Interviewer: The target is a BppU family phage baseplate upper protein from Peptostreptococcaceae: MFKNNLLRIFTIDVDMKTIGKNINTKALFNTKDYKTSILKFNLSMDNKPLDISNCKVIVRILKGNKDKVEIEGKILDAENGVVIVGLNKRALECIGENWVELLVQYNEQKLYSPRMYYTVSNNIYGKGDA

The starting design is a 94-residue minibinder: SDKEKRDKEIMEQIQELFNELTRVWVKIDTDDDKLFDMFMDILAAIMIVSIAYEKGKIDAKEAFESIEMLKKDIAFFEKILEAQRAYNKKHGLN

The predicted pose of the binder on its target:
Amino acid sequence: MFKNNLLRIFTIDVDMKTIGKNINTKALFNTKDYKTSILKFNLSMDNKPLDISNCKVIVRILKGNKDKVEIEGKILDAENGVVIVGLNKRALECIGENWVELLVQYNEQKLYSPRMYYTVSNNIYGKGDA
Amino acid sequence: SDKEKRDKEIMEQIQELFNELTRVWVKIDTDDDKLFDMFMDILAAIMIVSIAYEKGKIDAKEAFESIEMLKKDIAFFEKILEAQRAYNKKHGLN
């Protein structure tokens, strides 16, 4: 067991002009993952990093049970479009594909990312595991 | 070189910030969304300092100053978490 740092950061490159595609982020989590799950997004447009200075980024999640979670992203590098979000218990509780869409806001302007998904599974003990 | 030695020291202190934040965070069993957001704020701040220094947007003096402020932020966060743990124990919450 790593005693110091079990943080798992999945990096996803997002082209904000990609439309109509369902992007598998390849991020795979367990419903019992706890305090370890982070998504890091590198946003681009026209093959250039997207400058999100003075923007607000909302990570919109539609879970497999159709419940919604919205989490404000933490901007790490605004000029290069780098944002992180931590997945809390509510974001990890539903098995299956959980859909993600980023909303970038600048004043009245809104820009939505392509649809993405991360996958959540049970552990090997299933329902009975505490 | 002196630059390489300074860069190494800054990288080591940033790693210590990650280690200390993680140590503090894992001591408390909570699913409180506000506390998770505070953890993420501090984590992001550490990563911002690392990125800014690597890109040359801040110098070594600015990096050391930011690291010292983050040490205080982590210490304050630990106090908040300890207070929450004491409250939960007193009221039978977990």

Where do they meet?

Designer: The binder's second helix lies across target strands bearing Ile38, Lys74, Leu76 and Ile84, while its first helix and following loop reach target Tyr34 and Lys35. All structures and binding effects here are computed predictions, not laboratory measurements. Each trial mutates the template, meaning the best binder so far.

Interviewer: Are Asp29→Tyr, Phe36→His and Met40→Trp expected to increase affinity?

Designer: No, a large decrease is expected. Binder position 40 gives up target Lys74, Ile84 and Val85, while His36 leaves the target's Gly86 to Asn88 stretch for Tyr34. Tyr29 rests against that tyrosine instead of hydrogen bonding to it. Tryptophan may be too bulky for methionine's place, though the mutations aren't separated.

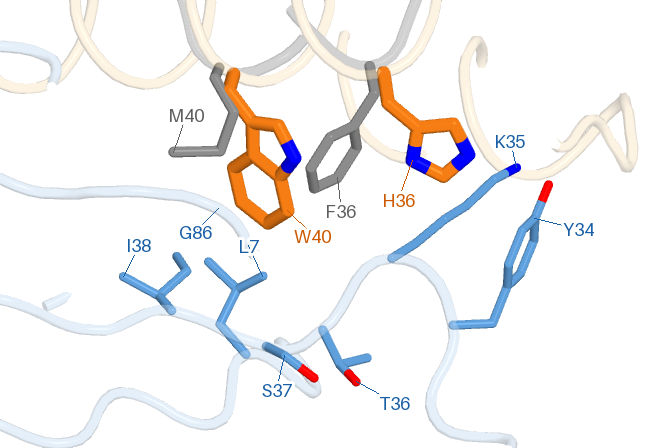
Met40→Trp and Phe36→His near target Tyr34, Ile38 and Gly86, with old side chains gray, new ones orange and target residues blue. Dashes in these pictures mark polar contacts in a single prediction; the description keeps to bonds found in a majority of the models.

Interviewer: Would swapping in Asp31→Glu, Leu43→Arg and Ile51→Ala improve our hit?

Designer: No, a major setback is predicted, with no reliable binding arrangement. In the template, the loop's Asp31 pairs with target Lys89, Leu43 touches target Leu7, and Ile51 covers target Leu76. Charging one hydrophobic contact and shrinking another plausibly costs more than lengthening the acid.

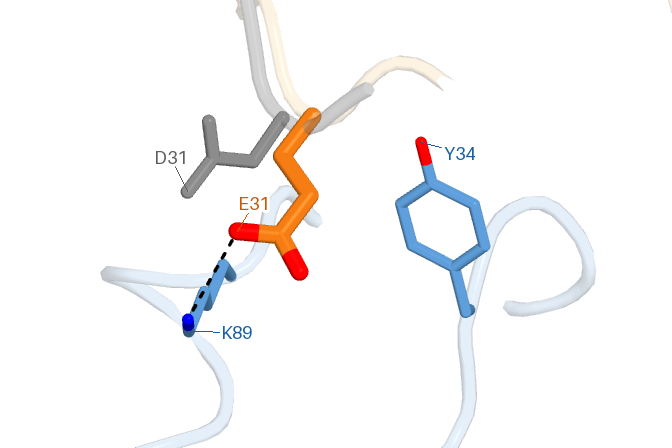
Asp31→Glu beside target Tyr34 and Lys89.

Interviewer: Is the binder improved by Asp37→Glu, Met40→Phe and Lys55→Met?

Designer: It appears not; predicted binding worsens sharply, and the model cannot place the binder with confidence. Methionine cannot keep Lys55's salt bridge to target Asp77, and a rigid ring may fit poorly where flexible Met40 lay. Glu37 at least retains the charge that pairs with target Lys74.

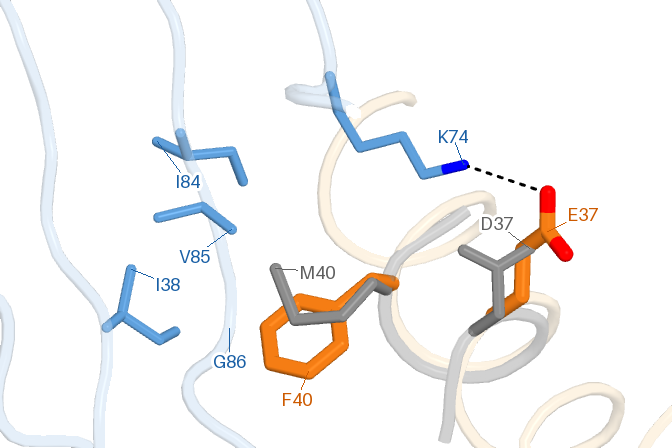
Met40→Phe and Asp37→Glu near target Ile38, Lys74 and Ile84.

Interviewer: Say whether Thr30→Met, Asp37→Glu and Lys55→Gln hurt or help.

Designer: Neither, by prediction. Binder residue 30 still bonds to target Tyr34 through its backbone, Glu37 keeps the bridge to target Lys74, and Gln55 hydrogen bonds to target Asp77 in place of a salt bridge. Glu37 therefore seems an unlikely sole cause of the previous loss. The template stays.

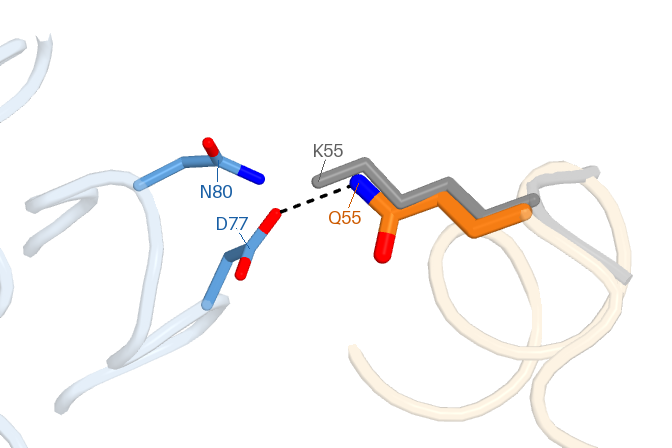
Lys55→Gln beside target Asp77 and Asn80.

Interviewer: Should Ala52→Lys, Ala75→Glu and Ala86→Lys be considered a gain-of-binding variant?

Designer: No, predicted binding is neutral. These positions on the binder's second and third helices make no lasting target contact before or after, which probably explains why they tolerate charges.

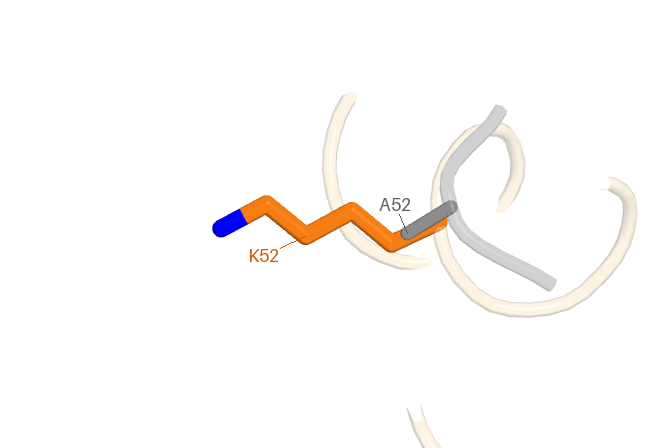
Ala52→Lys, with no target residue near enough to draw.

Interviewer: Is Thr30→Val with Ala44→Pro an upgrade or a downgrade?

Designer: A steep predicted downgrade, leaving no dependable docking. Binder Ala44 sits against target Lys74 in the middle of the second helix, which proline would probably distort. Thr30 bonds to target Tyr34 through its backbone, something valine could also do.

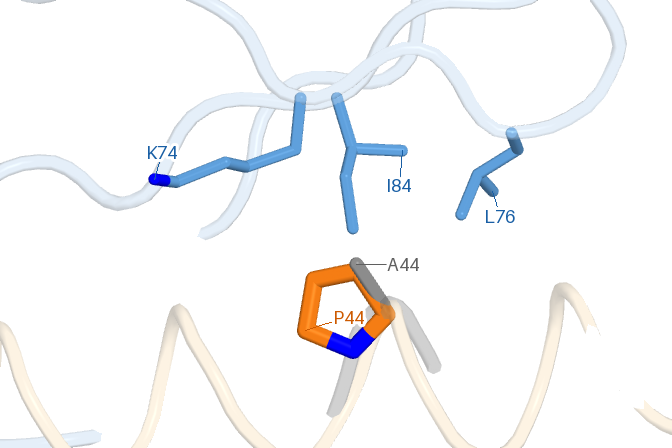
Ala44→Pro near target Lys74, Leu76 and Ile84.

Interviewer: Are Leu43→Asn and Ala44→Leu expected to raise affinity?

Designer: No, a large drop is expected, and the binder's placement becomes uncertain. Asparagine puts a polar group where leucine met target Leu7, while Leu44 may crowd target Lys74. Either could be responsible.

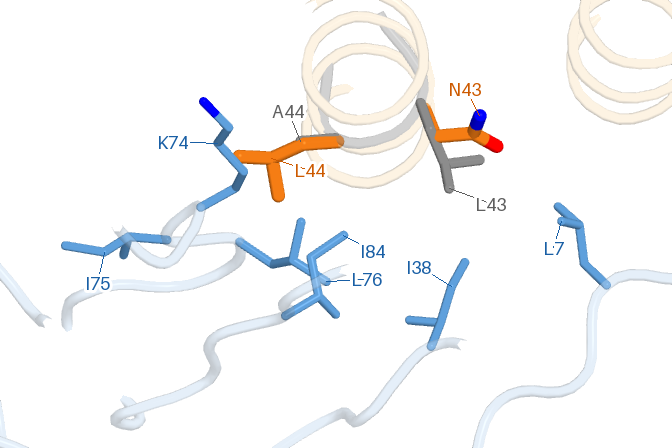
Ala44→Leu and Leu43→Asn overlaid on the template's pose, near target Leu7, Lys74 and Ile84.

Interviewer: Would trading the template for Ile28→Ala with Phe77→Leu improve our hit?

Designer: Yes, a large improvement is predicted, and this becomes the template. Ala28 keeps the loop's backbone bond to target Lys35, while binder position 77, on the third helix, has no steady target contact either way. On the first helix, Ile14 gains target Phe2, Thr22 gains target Leu7, and Trp25 adds a bond to the target's Lys35 backbone. Hydrogen bonds to target Tyr34 and Asn88 disappear. Smaller side chains may let that helix settle closer, but neither mutation can take the credit alone.

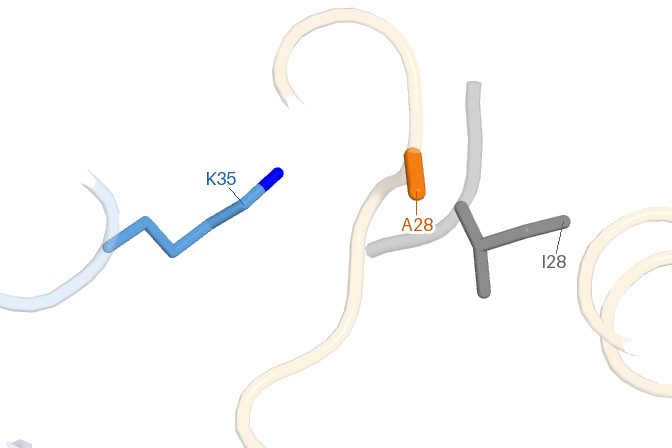
Ile28→Ala beside target Lys35.

Interviewer: Is this binder improved by Phe18→Tyr and Ala28→Ile?

Designer: It appears not; modelled binding is much worse. Tyr18 keeps the first helix's contacts with target Phe2, Asn5 and Leu7, adding a hydrogen bond to Asn5, and Ile28 adds a backbone bond to target Tyr34. Yet binder Thr22 and Val26 lose target Leu7 and Leu6. That fits a preference for a small residue at 28, without proving it.

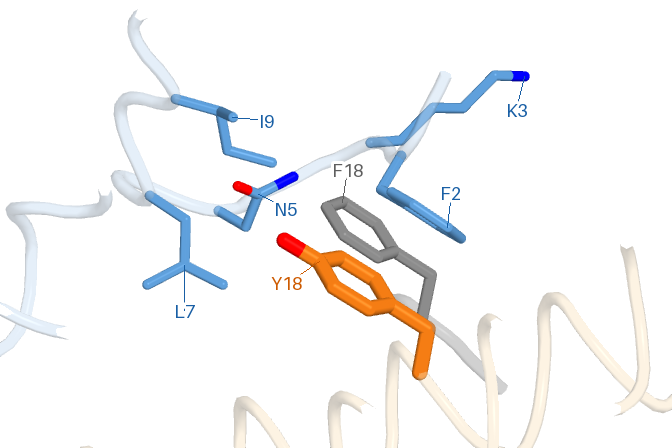
Phe18→Tyr near target Phe2, Asn5 and Leu7.

Interviewer: Do Ile14→Val, Ala28→Ser and Met40→Arg help or hurt?

Designer: They hurt badly in the prediction, which finds no convincing complex. Arginine brings a positive charge to where Met40 met target Ile38, Ile84 and the already positive Lys74. That looks harsher than trimming Ile14 beside target Phe2 or adding a hydroxyl to the loop.

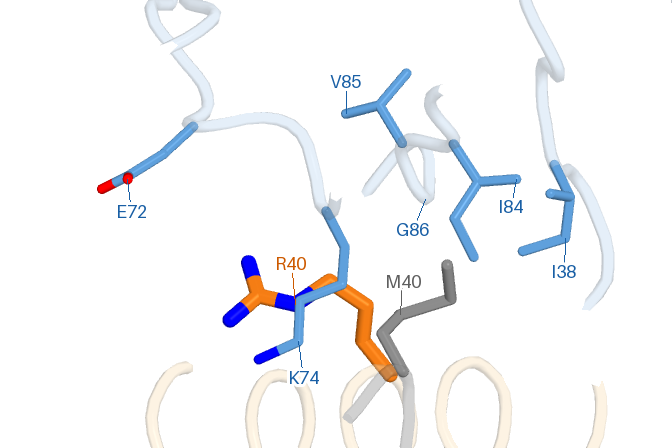
Met40→Arg near target Ile38, Lys74 and Ile84.

Interviewer: Does Thr30→Ser, Met40→Phe and Ile48→Leu count as a gain-of-binding variant?

Designer: No, it is predicted to lose heavily. Phe40 reaches the same target residues as methionine, Leu48 still meets target Leu76, and position 30 remains marginal. However, binder Trp25 and Ala28 lose backbone bonds to target Lys35, despite Asp29 gaining a salt bridge there. Similar local contacts may conceal a shift that unseats the loop.

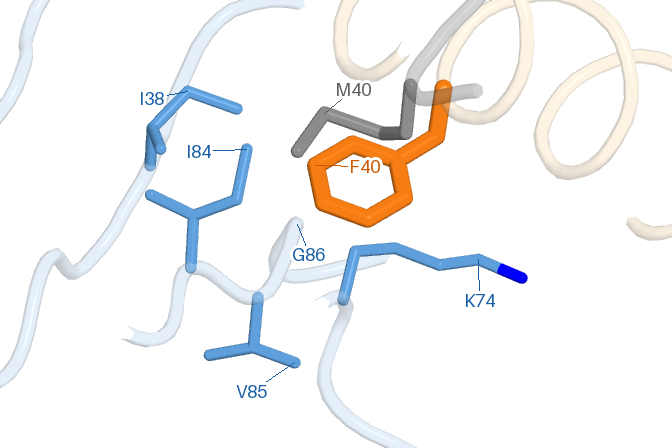
Met40→Phe against target Ile38, Ile84 and Val85.

Interviewer: Upgrade or downgrade for Gln15→Ile with Ala44→Ser?

Designer: A predicted downgrade, though milder than the earlier ones. Binder Gln15 touches target Phe2 and Lys3 and hydrogen bonds to the Lys3 backbone. Isoleucine's side chain cannot make that bond and only grazes target Met1. Ser44 still meets target Lys74, so the lost glutamine seems the likelier cause.

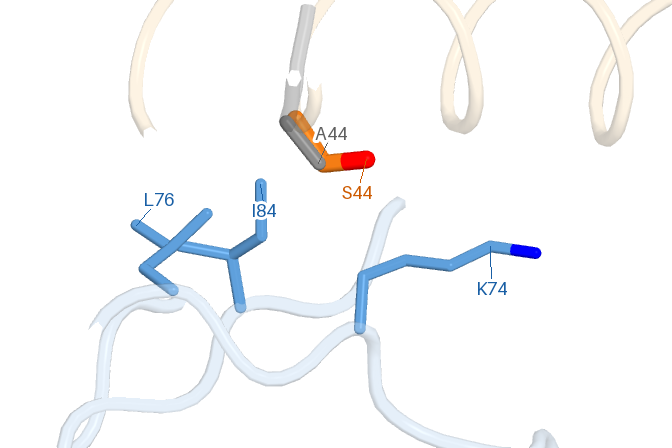
Ala44→Ser near target Lys74, Leu76 and Ile84.

Interviewer: Should we expect higher affinity from Val26→Leu and Leu43→Glu?

Designer: No, expect it to be much lower. Leu26 touches target Lys35 but loses valine's backbone bond to it and the contact with target Leu6. Glu43 keeps target Leu7 but drops Ile84, and a charge probably suits that greasy spot poorly. Binder Phe18 and Thr22 also slip off Leu7.

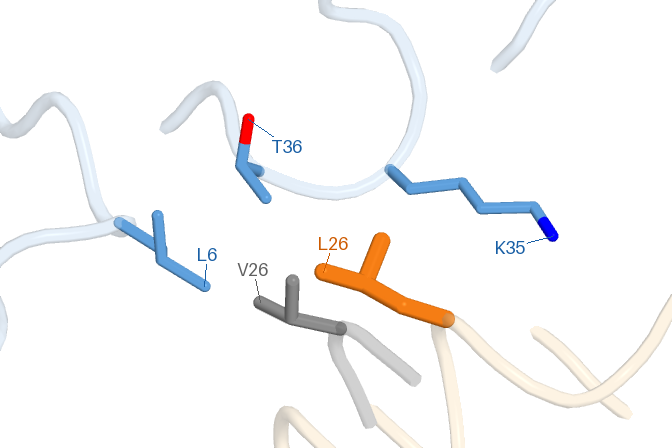
Val26→Leu near target Leu6 and Lys35.

Interviewer: Would switching to Thr22→Trp, Ala28→Val and Asp41→Tyr improve our hit?

Designer: No, the model predicts a big setback. Trp22 reaches additional target residues, Lys35 and Thr36, but loses threonine's hydrogen bond to Asn5, and Val28 adds a backbone bond to target Tyr34. Tyr41 forfeits the salt bridge to target Lys74, while binder Ile14 and Gln15 leave target Phe2. The added bulk may displace the first helix.

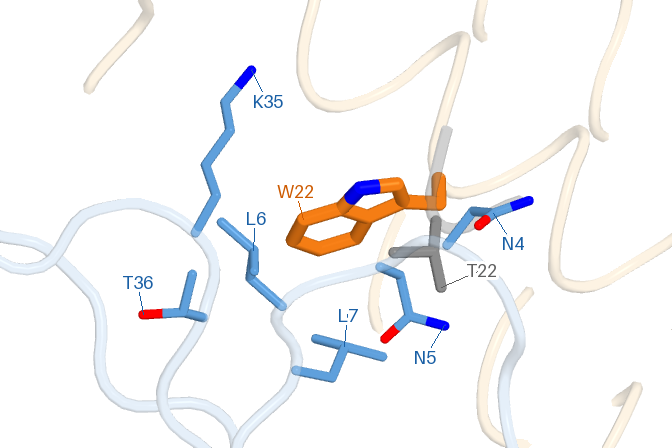
Thr22→Trp near target Asn5, Leu6, Leu7 and Lys35.

Interviewer: Is the binder improved by Thr30→Ser and Met47→Leu?

Designer: Apparently not; computed binding worsens greatly. Leu47 touches target Phe2 and Leu76 as methionine did, and Ser30 stays peripheral. Binder Ala28 loses its bond to target Lys35 and Met40 loses target Val85, but the contacts don't really explain so large a fall.

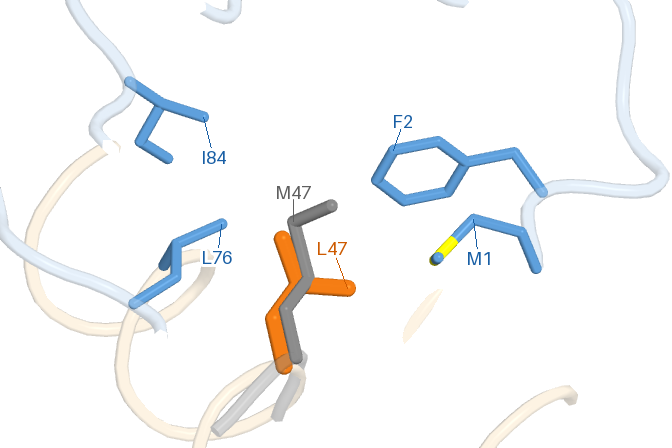
Met47→Leu near target Phe2 and Leu76.

Interviewer: Say whether Ile14→Tyr, Met40→His and Ile46→Tyr hurt or help.

Designer: They are predicted to hurt severely, with no trustworthy bound structure. Both binder isoleucines touch target Phe2, where two tyrosines may not fit. Histidine also puts a polar ring on the largely hydrophobic patch under Met40.

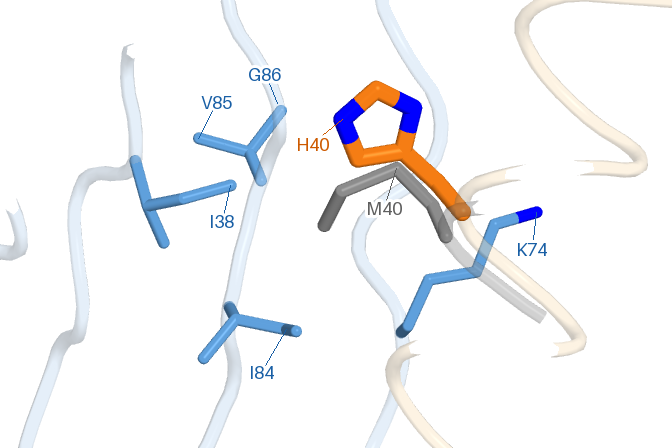
Met40→His near target Ile38, Lys74 and Ile84.

Interviewer: Is Phe18→Ala, Ser50→Asn and Lys55→Gln a gain-of-binding variant?

Designer: Yes, it gains predicted binding and becomes the template. Ala18 gives up target Phe2, Asn5 and Leu7, Asn50 loses a faint touch on Phe2, and binder Ile14 leaves Phe2 too. Gln55 again exchanges the salt bridge to target Asp77 for a hydrogen bond, as it did in a neutral trial. The contacts don't explain the gain, though they suggest Phe2 is dispensable.

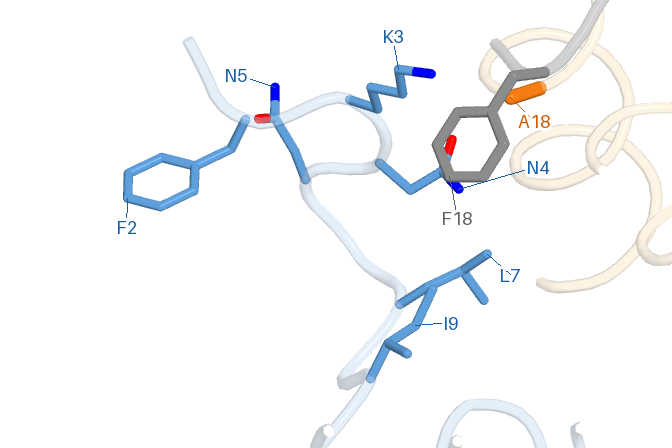
Phe18→Ala near target Phe2, Asn5 and Leu7.

Interviewer: Which design comes out best overall?

Designer: That one, carrying Phe18→Ala, Ile28→Ala, Ser50→Asn, Lys55→Gln and Phe77→Leu. It is predicted to bind far better than the start, with a confidently modelled interface: SDKEKRDKEIMEQIQELANELTRVWVKADTDDDKLFDMFMDILAAIMIVNIAYEQGKIDAKEAFESIEMLKKDIAFLEKILEAQRAYNKKHGLN

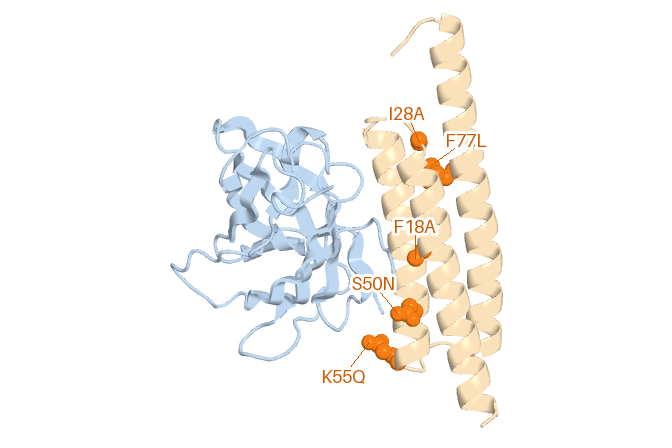
The final complex, with the target pale blue, the binder pale orange and side chains that differ from the start as orange spheres.

Interviewer: What does this target want from a binder?

Designer: The predictions favor a hydrophobic second helix: Met40 over target Ile38 and Ile84, Phe36 along target Gly86 to Asn88, Phe39 and Leu43 against target Leu7, and Met47, Ile48 and Ile51 around target Leu76. Small Ala44 and acids at binder positions 37 and 41 meet target Lys74. At the edges, binder Asp31, Gln55 and Lys57 pair with target Lys89, Asp77 and Glu79.

They also favor binder Gln15 bonding to the target's Lys3 backbone, Thr22 and Val26 against target Leu6, and backbone bonds from binder residues 25, 26 and 28 to target Lys35, with alanine at 28 and 18.

They disfavor rings or charge at binder position 40, polar residues at 43, and proline or bulk at 44, although those mutations always came with others. Extra contacts alone are no guarantee of better predicted binding.